Engineer: The target is copper-exporting P-type ATPase A from bacteria, possibly just one domain of it.
Target sequence: MKEKLIIEGMSCNHCVMHVKNALVEVPGVKSVEVSLEDKCAIVEGENLSKENLKKAVEEMGYDVVDI
The starting binder is an antibody Fv: VH: QVQLVQSGAEVKKPGSSVKVSCKASGGTFKLKAVSWVRQAPGQGLEWMGWIALANGDTNYAQKFQGRVIITADESSNTAYMELNSLKSEDTAVYYCAKKDYNLPSSSSPSTPIGLDIWGQGTMVTVSS VL: DIVLTQTPLSLPVSLGDQASISCRSSQSLVLSNGITFLHWYLQKPGQSPKLLIYKVSNRASGVPDRFSGSGSGTDFTLKISRVEAEDLGVYFCSQNYNPDLPTFGAGTKLELK

Here is the predicted structure of the unmutated complex.
């Protein structure tokens, strides 16, 4: 399954890397693509929890404005 | 409780290679990412690299680029660090470490950003 | 690379003393989101490092409240209000501002006078 997170506050490559590393550790996640230009993350995996994906990004200090 | 268990101490000759294993045990979660850190005797900590187990993506510190190979076997919950072309200055304790990123189950998840679960360390001695 | 400079490198104390350890970064550790990526570890003799404080001032699980962290930007401090024997060891600061290039301070050895 695939989820798209719309993320505010990512303004640098380090921001993107922190978000990617946080999301890759969420249970069920198989791959993560993060776009600074599109301000989003695309997550592929199995049994993905929107709540867990959102928590992972928000604990890094970024806002998930839509899933 | 999650523990990281590393392979045993090794004695190596200059020019050879070493491969250290790091297996997660305890709990019900799968190991997702692992960092490798070393410490020469009486010295500080030195980050070597990192792997995401699900897809095998790696990042290496520039100092070790070309000599270190970090791999993983997601099905066995194990990561490996191989260091090639060993020199006497590679004598150190090698640690694997991870964030405590437990599966959030409800209202009280805690996801520290630092490395809060460490293996017991593996002494690698490089001598003639 | 981001250099972390710890002072002092050795801190002799008596039990019950207050202790203070400094960590200075060669650049700001604050990302655009306001998060400061500075952490503290304790390595007791013969043990692996253990996370003590994360994100400047947050105590890791099980860490007593006699430990506190503070600072901002490039200058950070770890304080121990009353040193106990179990607190002896080497304290490292660490940064992961760039998560692909974490670094550590050289360490501060807290030891008995």
């Amino acid at each position: 399954m695939k989820e798209k997170l719309i993320i505010e506050g990512m303004s640098c490559n380090h921001c993107v890397m922190h978000v990617k590393n946080a999301l890759v550790e969420v249970p069920g996640v198989k791959s993560v693509e993060v776009s600074l230009e599109d301000k989003c993350a695309i997550v592929e995996g199995e049994n993905l929890s929107k709540e867990n994906l959102k928590k992972a990004v928000e604990e890094m200090g970024y806002d998930v404005v839509d899933i | 409780q999650v523990q990281l268990v590393q392979s045993g101490a090794e004695v190596k000759k200059p020019g050879s290679s070493v491969k250290v294993s790091c297996k997660a045990s305890g709990g019900t979660f799968k190991l997702k990412a692992v960092s490798w850190v070393r410490q020469a005797p009486g010295q500080g900590l030195e980050w070597m690299g990192w792997i995401a187990l699900a897809n095998g993506d790696t990042n290496y510190a520039q100092k070790f680029q070309g000599r270190v190979i970090i791999t993983a076997d997601e099905s066995s919950n194990t990561a490996y660090m191989e260091l090639n072309s060993l020199k006497s200055e590679d004598t150190a304790v090698y640690y694997c470490a991870k964030k405590d990123y437990n599966l959030p189950s409800s209202s009280s998840p805690s996801t520290p950003i630092g490395l809060d679960i460490w293996g017991q360390g593996t002494m690698v001695t490089v001598s003639s | 690379d981001i250099v972390l400079t710890q002072t002092p490198l050795s801190l002799p104390v008596s039990l019950g003393d207050q202790a203070s350890i400094s960590c200075r970064s060669s650049q700001s550790l604050v990302l655009s989101n306001g998060i400061t990526f500075l952490h503290w570890y304790l390595q007791k003799p013969g043990q692996s490092p253990k996370l003590l404080i994360y994100k400047v001032s947050n105590r890791a699980s099980g860490v007593p409240d006699r430990f506190s962290g503070s600072g901002s930007g490039t200058d950070f401090t770890l304080k121990i209000s009353r040193v106990e024997a179990e607190d002896l060891g080497v304290y490292f600061c660490s940064q992961n501002y760039n998560p692909d290039l974490p670094t550590f301070g050289a360490g501060t050895k807290l030891e008995l006078k």
Where is the site?

Analyst: Mainly on two helices, around H14 to E25 and N52 to M60, and their neighboring loops. Target residues have no prefix, while H: and L: mark the binder's heavy and light chains, each numbered sequentially. Every structure and binding effect here is computed, not measured. Each step is compared with the template, the best design so far.

Engineer: Consider H:P104→A. Does it raise, lower, or preserve binding?

Analyst: Preserves it, by prediction. The CDR-H3 proline rests against N52 and alanine loses that contact, which suggests it is dispensable. The template stays.

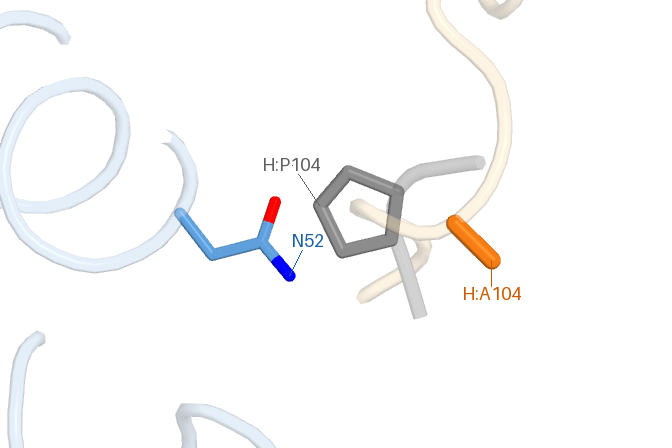
H:P104→A beside N52, with the old side chain gray, the new one orange and target residues blue. These views use one predicted model apiece and draw its polar contacts as dashes; some don't hold up in repeat predictions, and the text doesn't count them.

Engineer: If L:N33→S/L:P99→D were the only difference, would binding remain the same?

Analyst: No, it is predicted to decrease. L:N33 in CDR-L1 hydrogen-bonds to the M60 backbone and touches Y62, while L:P99 in CDR-L3 lies against M17 and H18. The variant cannot be placed reliably, and either swap could be responsible.

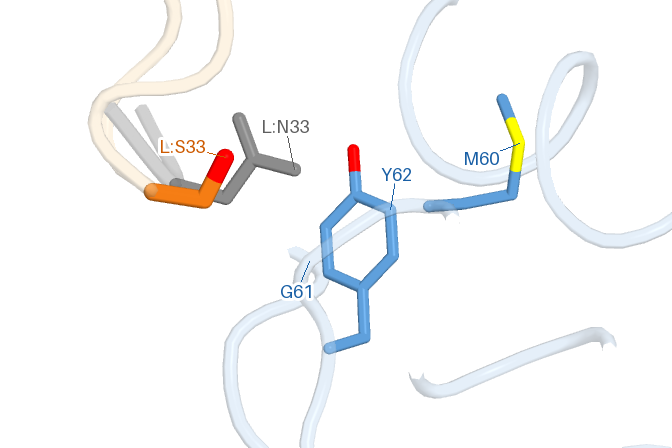
L:N33→S near M60, G61 and Y62, overlaid on the template's pose.

Engineer: True or false: L:I35→L would cost some binding.

Analyst: False; predicted binding is retained. Either hydrophobic side chain covers M60 from CDR-L1, though L:L31 loses touch with H14. The swap is not kept.

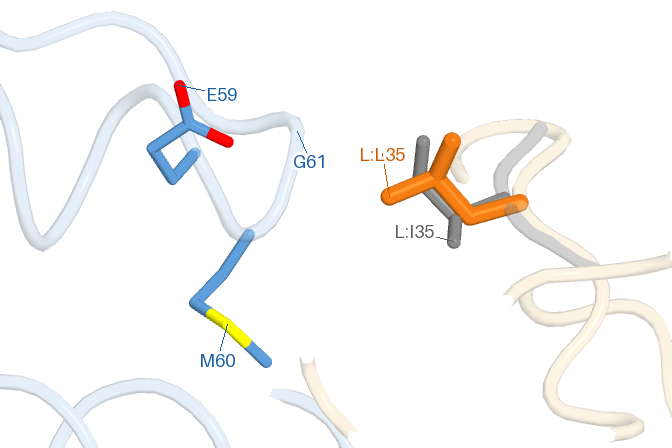
L:I35→L near E59, M60 and G61.

Engineer: Consider H:D57→N/L:L31→F. Which way does binding go?

Analyst: Sharply down, in the prediction. The first swap removes a CDR-H2 negative charge at the edge of K20; the second enlarges a leucine nestled against H14 and H18. With no dependable pose, their effects cannot be separated.

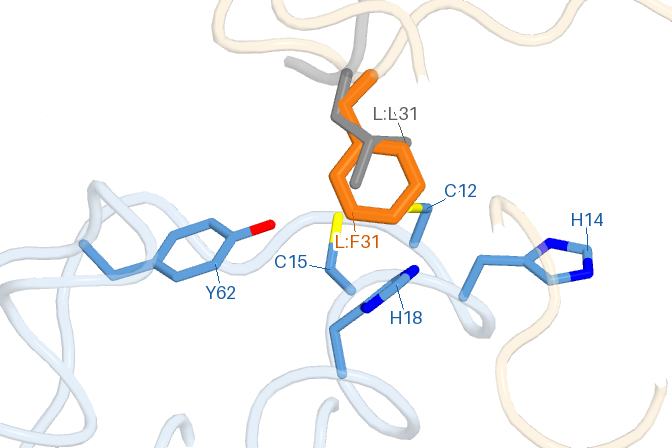
L:L31→F near H14, C15 and H18.

Engineer: With H:L103→I/L:N96→I, would binding remain the same?

Analyst: Yes, in the model. H:L103 only grazes P27 and N52, and isoleucine makes no lasting contact there. L:I96 keeps the hydrogen bond to H18, which uses the binder's backbone, and also leans on that histidine. Neither swap is kept.

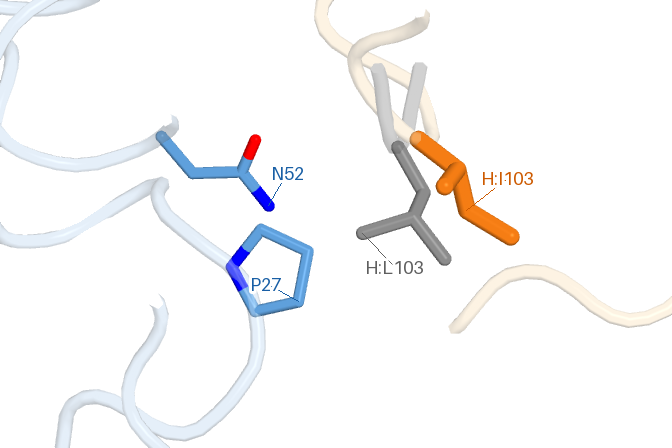
H:L103→I near P27 and N52.

Engineer: True or false: L:N98→W/L:D100→Q would weaken binding.

Analyst: True, with a large predicted loss. These CDR-L3 residues originally touch H14 and M17, respectively. Tryptophan may crowd the helix, but the variant's pose is uncertain and two things change at once.

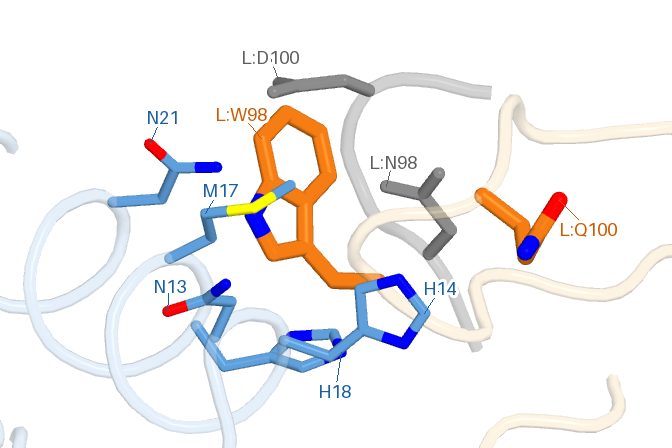
L:N98→W/L:D100→Q near H14 and M17, overlaid on the template's pose.

Engineer: Consider H:P104→F/H:S106→Q. Does it raise, lower, or preserve binding?

Analyst: Preserves it, as computed. Phenylalanine reaches V26 and P27 as well as N52, and H:L103 gains A56 and E59. H:106 has no stable contact either way. The extra packing brings no clear benefit, so the template stands.

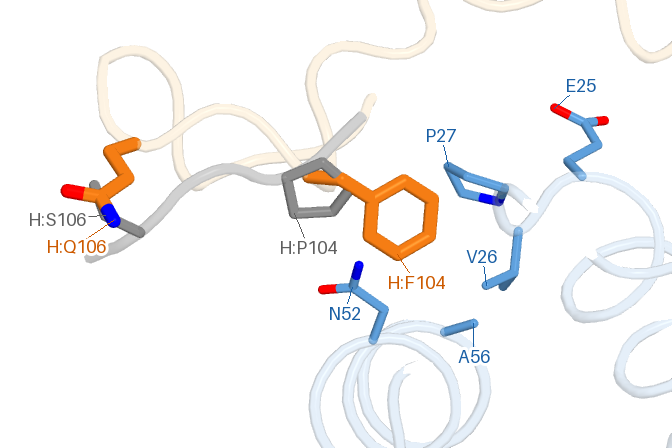
H:P104→F/H:S106→Q near V26, P27 and N52.

Engineer: If L:K55→R/L:Y97→F were the only difference, would binding hold?

Analyst: Yes, it is expected to. L:55 in CDR-L2 only brushes E59 with either side chain. L:F97 keeps the ring against H14 and the backbone hydrogen bond to H18, so the tyrosine hydroxyl seems unnecessary. The template is unchanged.

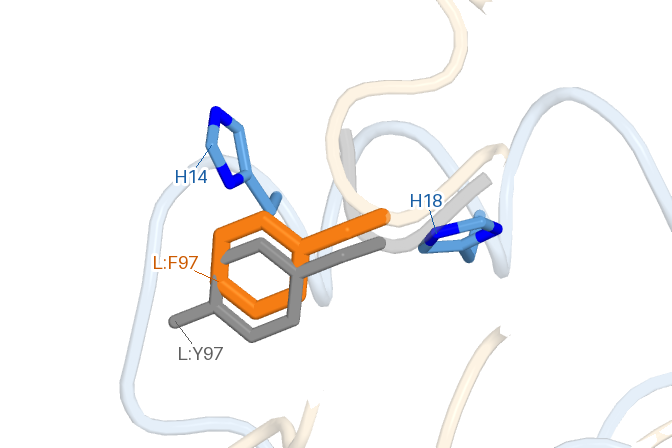
L:Y97→F beside H14 and H18.

Engineer: True or false: L:N96→H/L:P99→D would cost some binding.

Analyst: True, predicted binding falls, and no trustworthy pose emerges. The originals supply a backbone bond to H18 and packing against M17 and H18. Both pairs containing L:P99→D lose ground, hinting that a flexible, charged residue replaces this proline poorly, though that swap is never isolated.

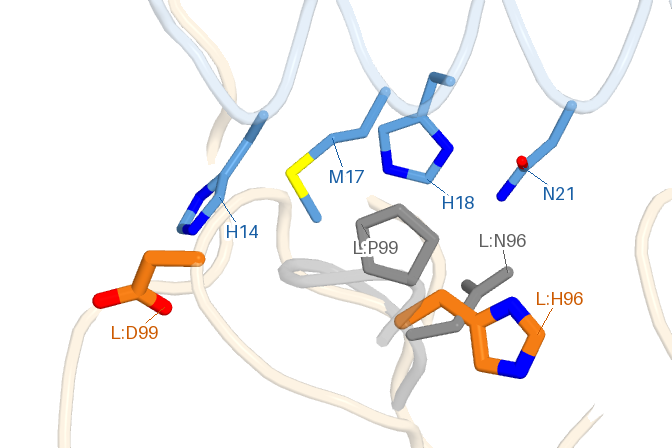
L:N96→H/L:P99→D near M17 and H18, overlaid on the template's pose.

Engineer: Consider H:K32→R. What happens to binding?

Analyst: It rises in the prediction, making this the new template. Both CDR-H1 side chains lie against E25, so the contacts don't explain the gain. Arginine's broad, flat charged group may simply suit this acidic spot better.

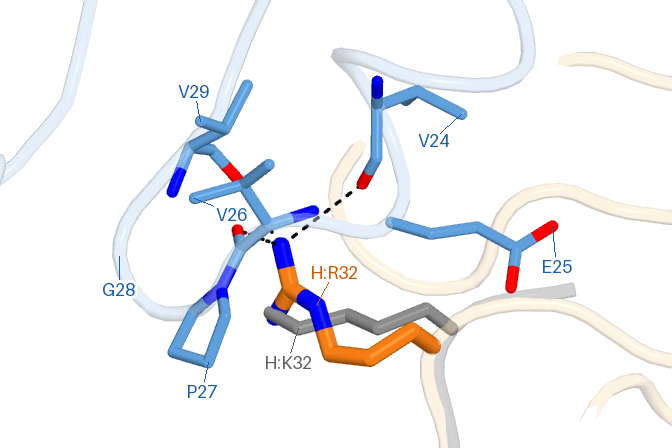
H:K32→R near V24, E25 and P27.

Engineer: With L:L31→W/L:N33→S, would binding remain the same?

Analyst: No, it is predicted to drop steeply. Leucine touches H14 and H18, and asparagine here hydrogen-bonds to Y62 and the M60 backbone. Tryptophan may fit poorly, or serine may be too short, but the pose is too doubtful to tell.

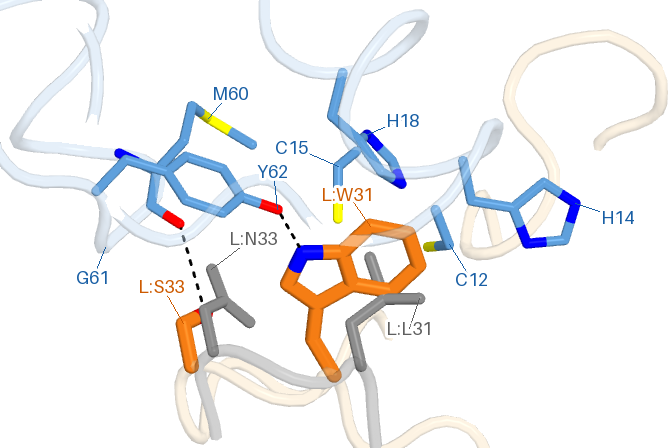
L:L31→W/L:N33→S near H14, H18, M60 and Y62.

Engineer: True or false: H:Y101→R/L:N98→D would weaken binding.

Analyst: False; modelled binding holds. H:101 in CDR-H3 trades packing against P27 for a salt bridge with E59. L:D98 still touches H14, while L:L31 loses it. The changes may offset one another, and the template stays.

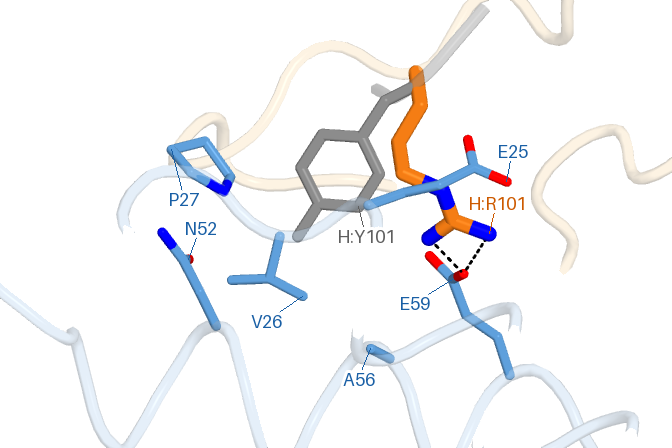
H:Y101→R near P27 and E59.

Engineer: Consider H:P109→S/L:N33→Q. Does it raise, lower, or preserve binding?

Analyst: Preserves it, by prediction. H:109 skims E59 either way. Glutamine gives up asparagine's hydrogen bonds but rests on G61 and Y62, so those bonds appear replaceable. H:T111 gains a backbone bond to E59, and L:L31 exchanges H18 for C15. Neither swap is adopted here.

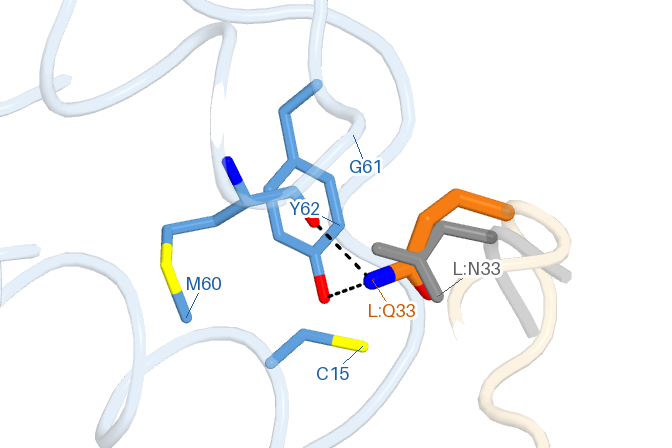
L:N33→Q near M60, G61 and Y62.

Engineer: If L:L31→Y/L:D100→L were the only difference, would binding remain the same?

Analyst: Yes, as computed, so the template stays. Tyrosine meets C15 and hydrogen-bonds to H18, while L:L100 keeps the M17 contact. A salt bridge to K20 appears, but one to E25 goes, along with the bond from L:S32 to S11. Since tyrosine is accommodated, size alone cannot explain the losses with phenylalanine and tryptophan.

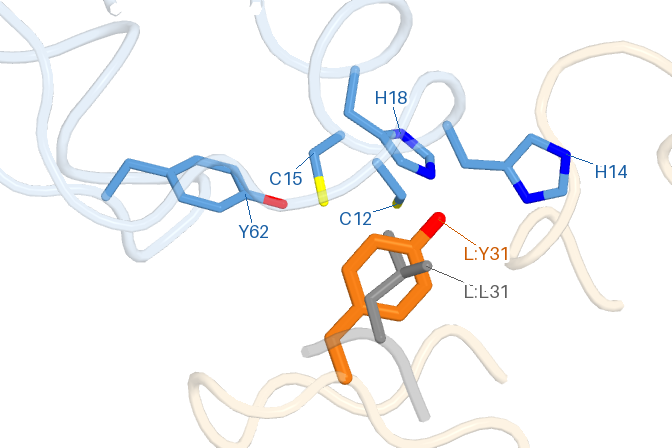
L:L31→Y near H14, C15 and H18.

Engineer: True or false: H:K99→R/H:T111→P would cost some binding.

Analyst: False; it gains predicted binding and becomes the template. The salt bridge from H:99 moves from E25 to E59, and proline lies against E59 as threonine does. Arginine's reach or a stiffer CDR-H3 could help, but neither is tested alone.

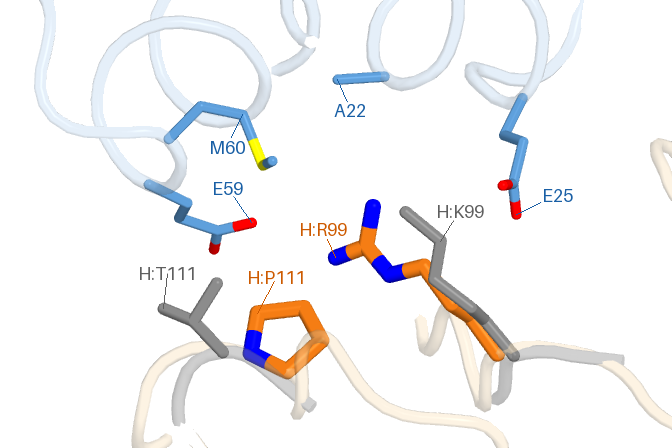
H:K99→R/H:T111→P near E25, E59 and M60.

Engineer: Consider H:D57→E/H:L103→F. Which way does binding go?

Analyst: Up, in the model, and both swaps carry forward. The longer glutamate turns a marginal K20 contact into a salt bridge. Phenylalanine spreads from P27 onto V26 and N52, and H:Y101 gains a hydrogen bond to E59. Together these plausibly outweigh contacts lost at V24, V26 and K30.

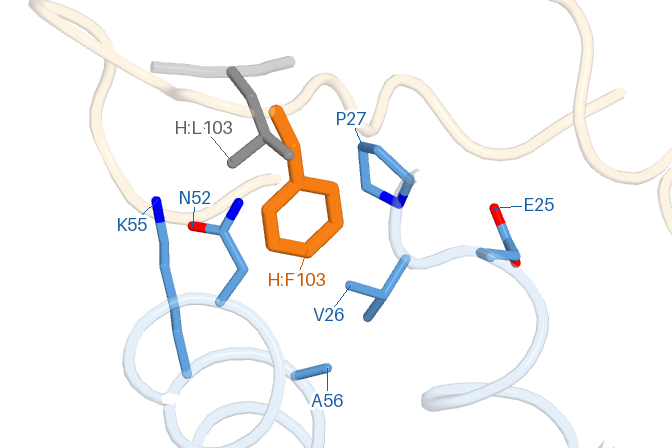
H:L103→F near V26, P27 and N52.

Engineer: With H:P109→S/L:N98→S, would binding remain the same?

Analyst: No, it is predicted to increase, and the pair is kept. H:109 has no persistent contact before or after, and L:S98 meets H14 more lightly than asparagine. L:P99 now reaches H14 and H:A54 regains K30, so the benefit may be indirect; the swapped residues' own contacts don't explain it.

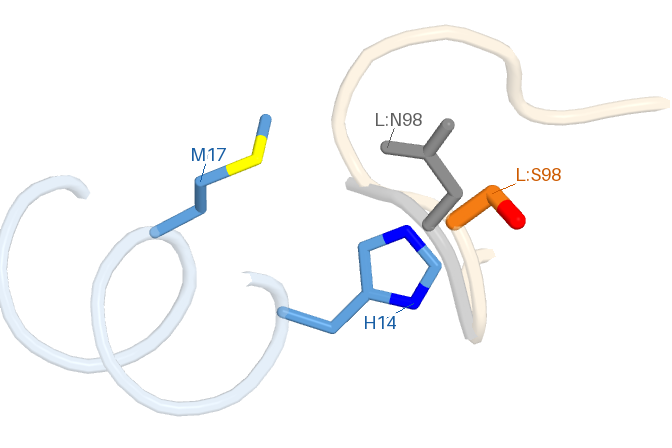
L:N98→S near H14 and M17.

Engineer: Which design is best overall?

Analyst: That last one, combining H:K32→R/H:D57→E/H:K99→R/H:L103→F/H:P109→S/H:T111→P/L:N98→S. Its predicted binding is far better than the start's, with a confidently modelled interface.
Final sequences: VH: QVQLVQSGAEVKKPGSSVKVSCKASGGTFKLRAVSWVRQAPGQGLEWMGWIALANGETNYAQKFQGRVIITADESSNTAYMELNSLKSEDTAVYYCAKRDYNFPSSSSSSPPIGLDIWGQGTMVTVSS VL: DIVLTQTPLSLPVSLGDQASISCRSSQSLVLSNGITFLHWYLQKPGQSPKLLIYKVSNRASGVPDRFSGSGSGTDFTLKISRVEAEDLGVYFCSQNYSPDLPTFGAGTKLELK

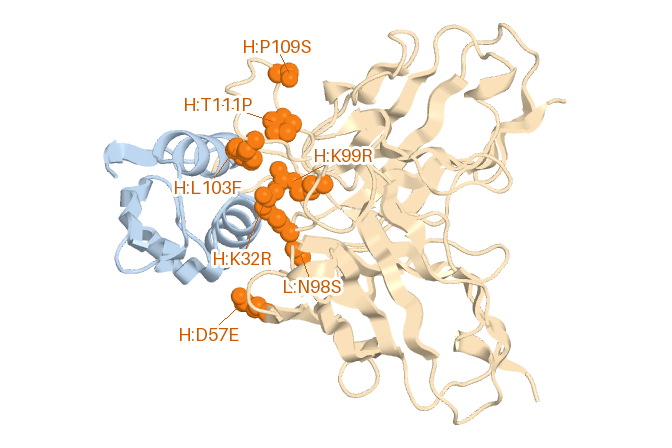
The final complex, with the target pale blue, the binder pale orange and changed side chains as orange spheres.

Engineer: So what does this target want from a binder?

Analyst: The predictions favor long charged side chains opposite its own charges: arginine at H:32 by E25, arginine at H:99 for E59, and glutamate at H:57 for K20. They also favor phenylalanine at H:103 over V26, P27 and N52, proline at H:111, and serines at H:109 and L:98. Only H:K32→R shows its benefit alone.

Around these, H:W50 covers N21 and V24, H:Y101 spans E25 and E59, and hydrophobic H:I113, L:I35 and L:F37 surround M60. L:L31, L:P99 and the backbones of L:96 and L:97 hold H18, while an amide side chain at L:33 meets Y62.

The predictions counsel most caution in the light-chain loops. Avoid aspartate at L:99 and serine at L:33, each present in two losing pairs, and be wary of phenylalanine or tryptophan at L:31 and tryptophan at L:98, though none of these is tested alone.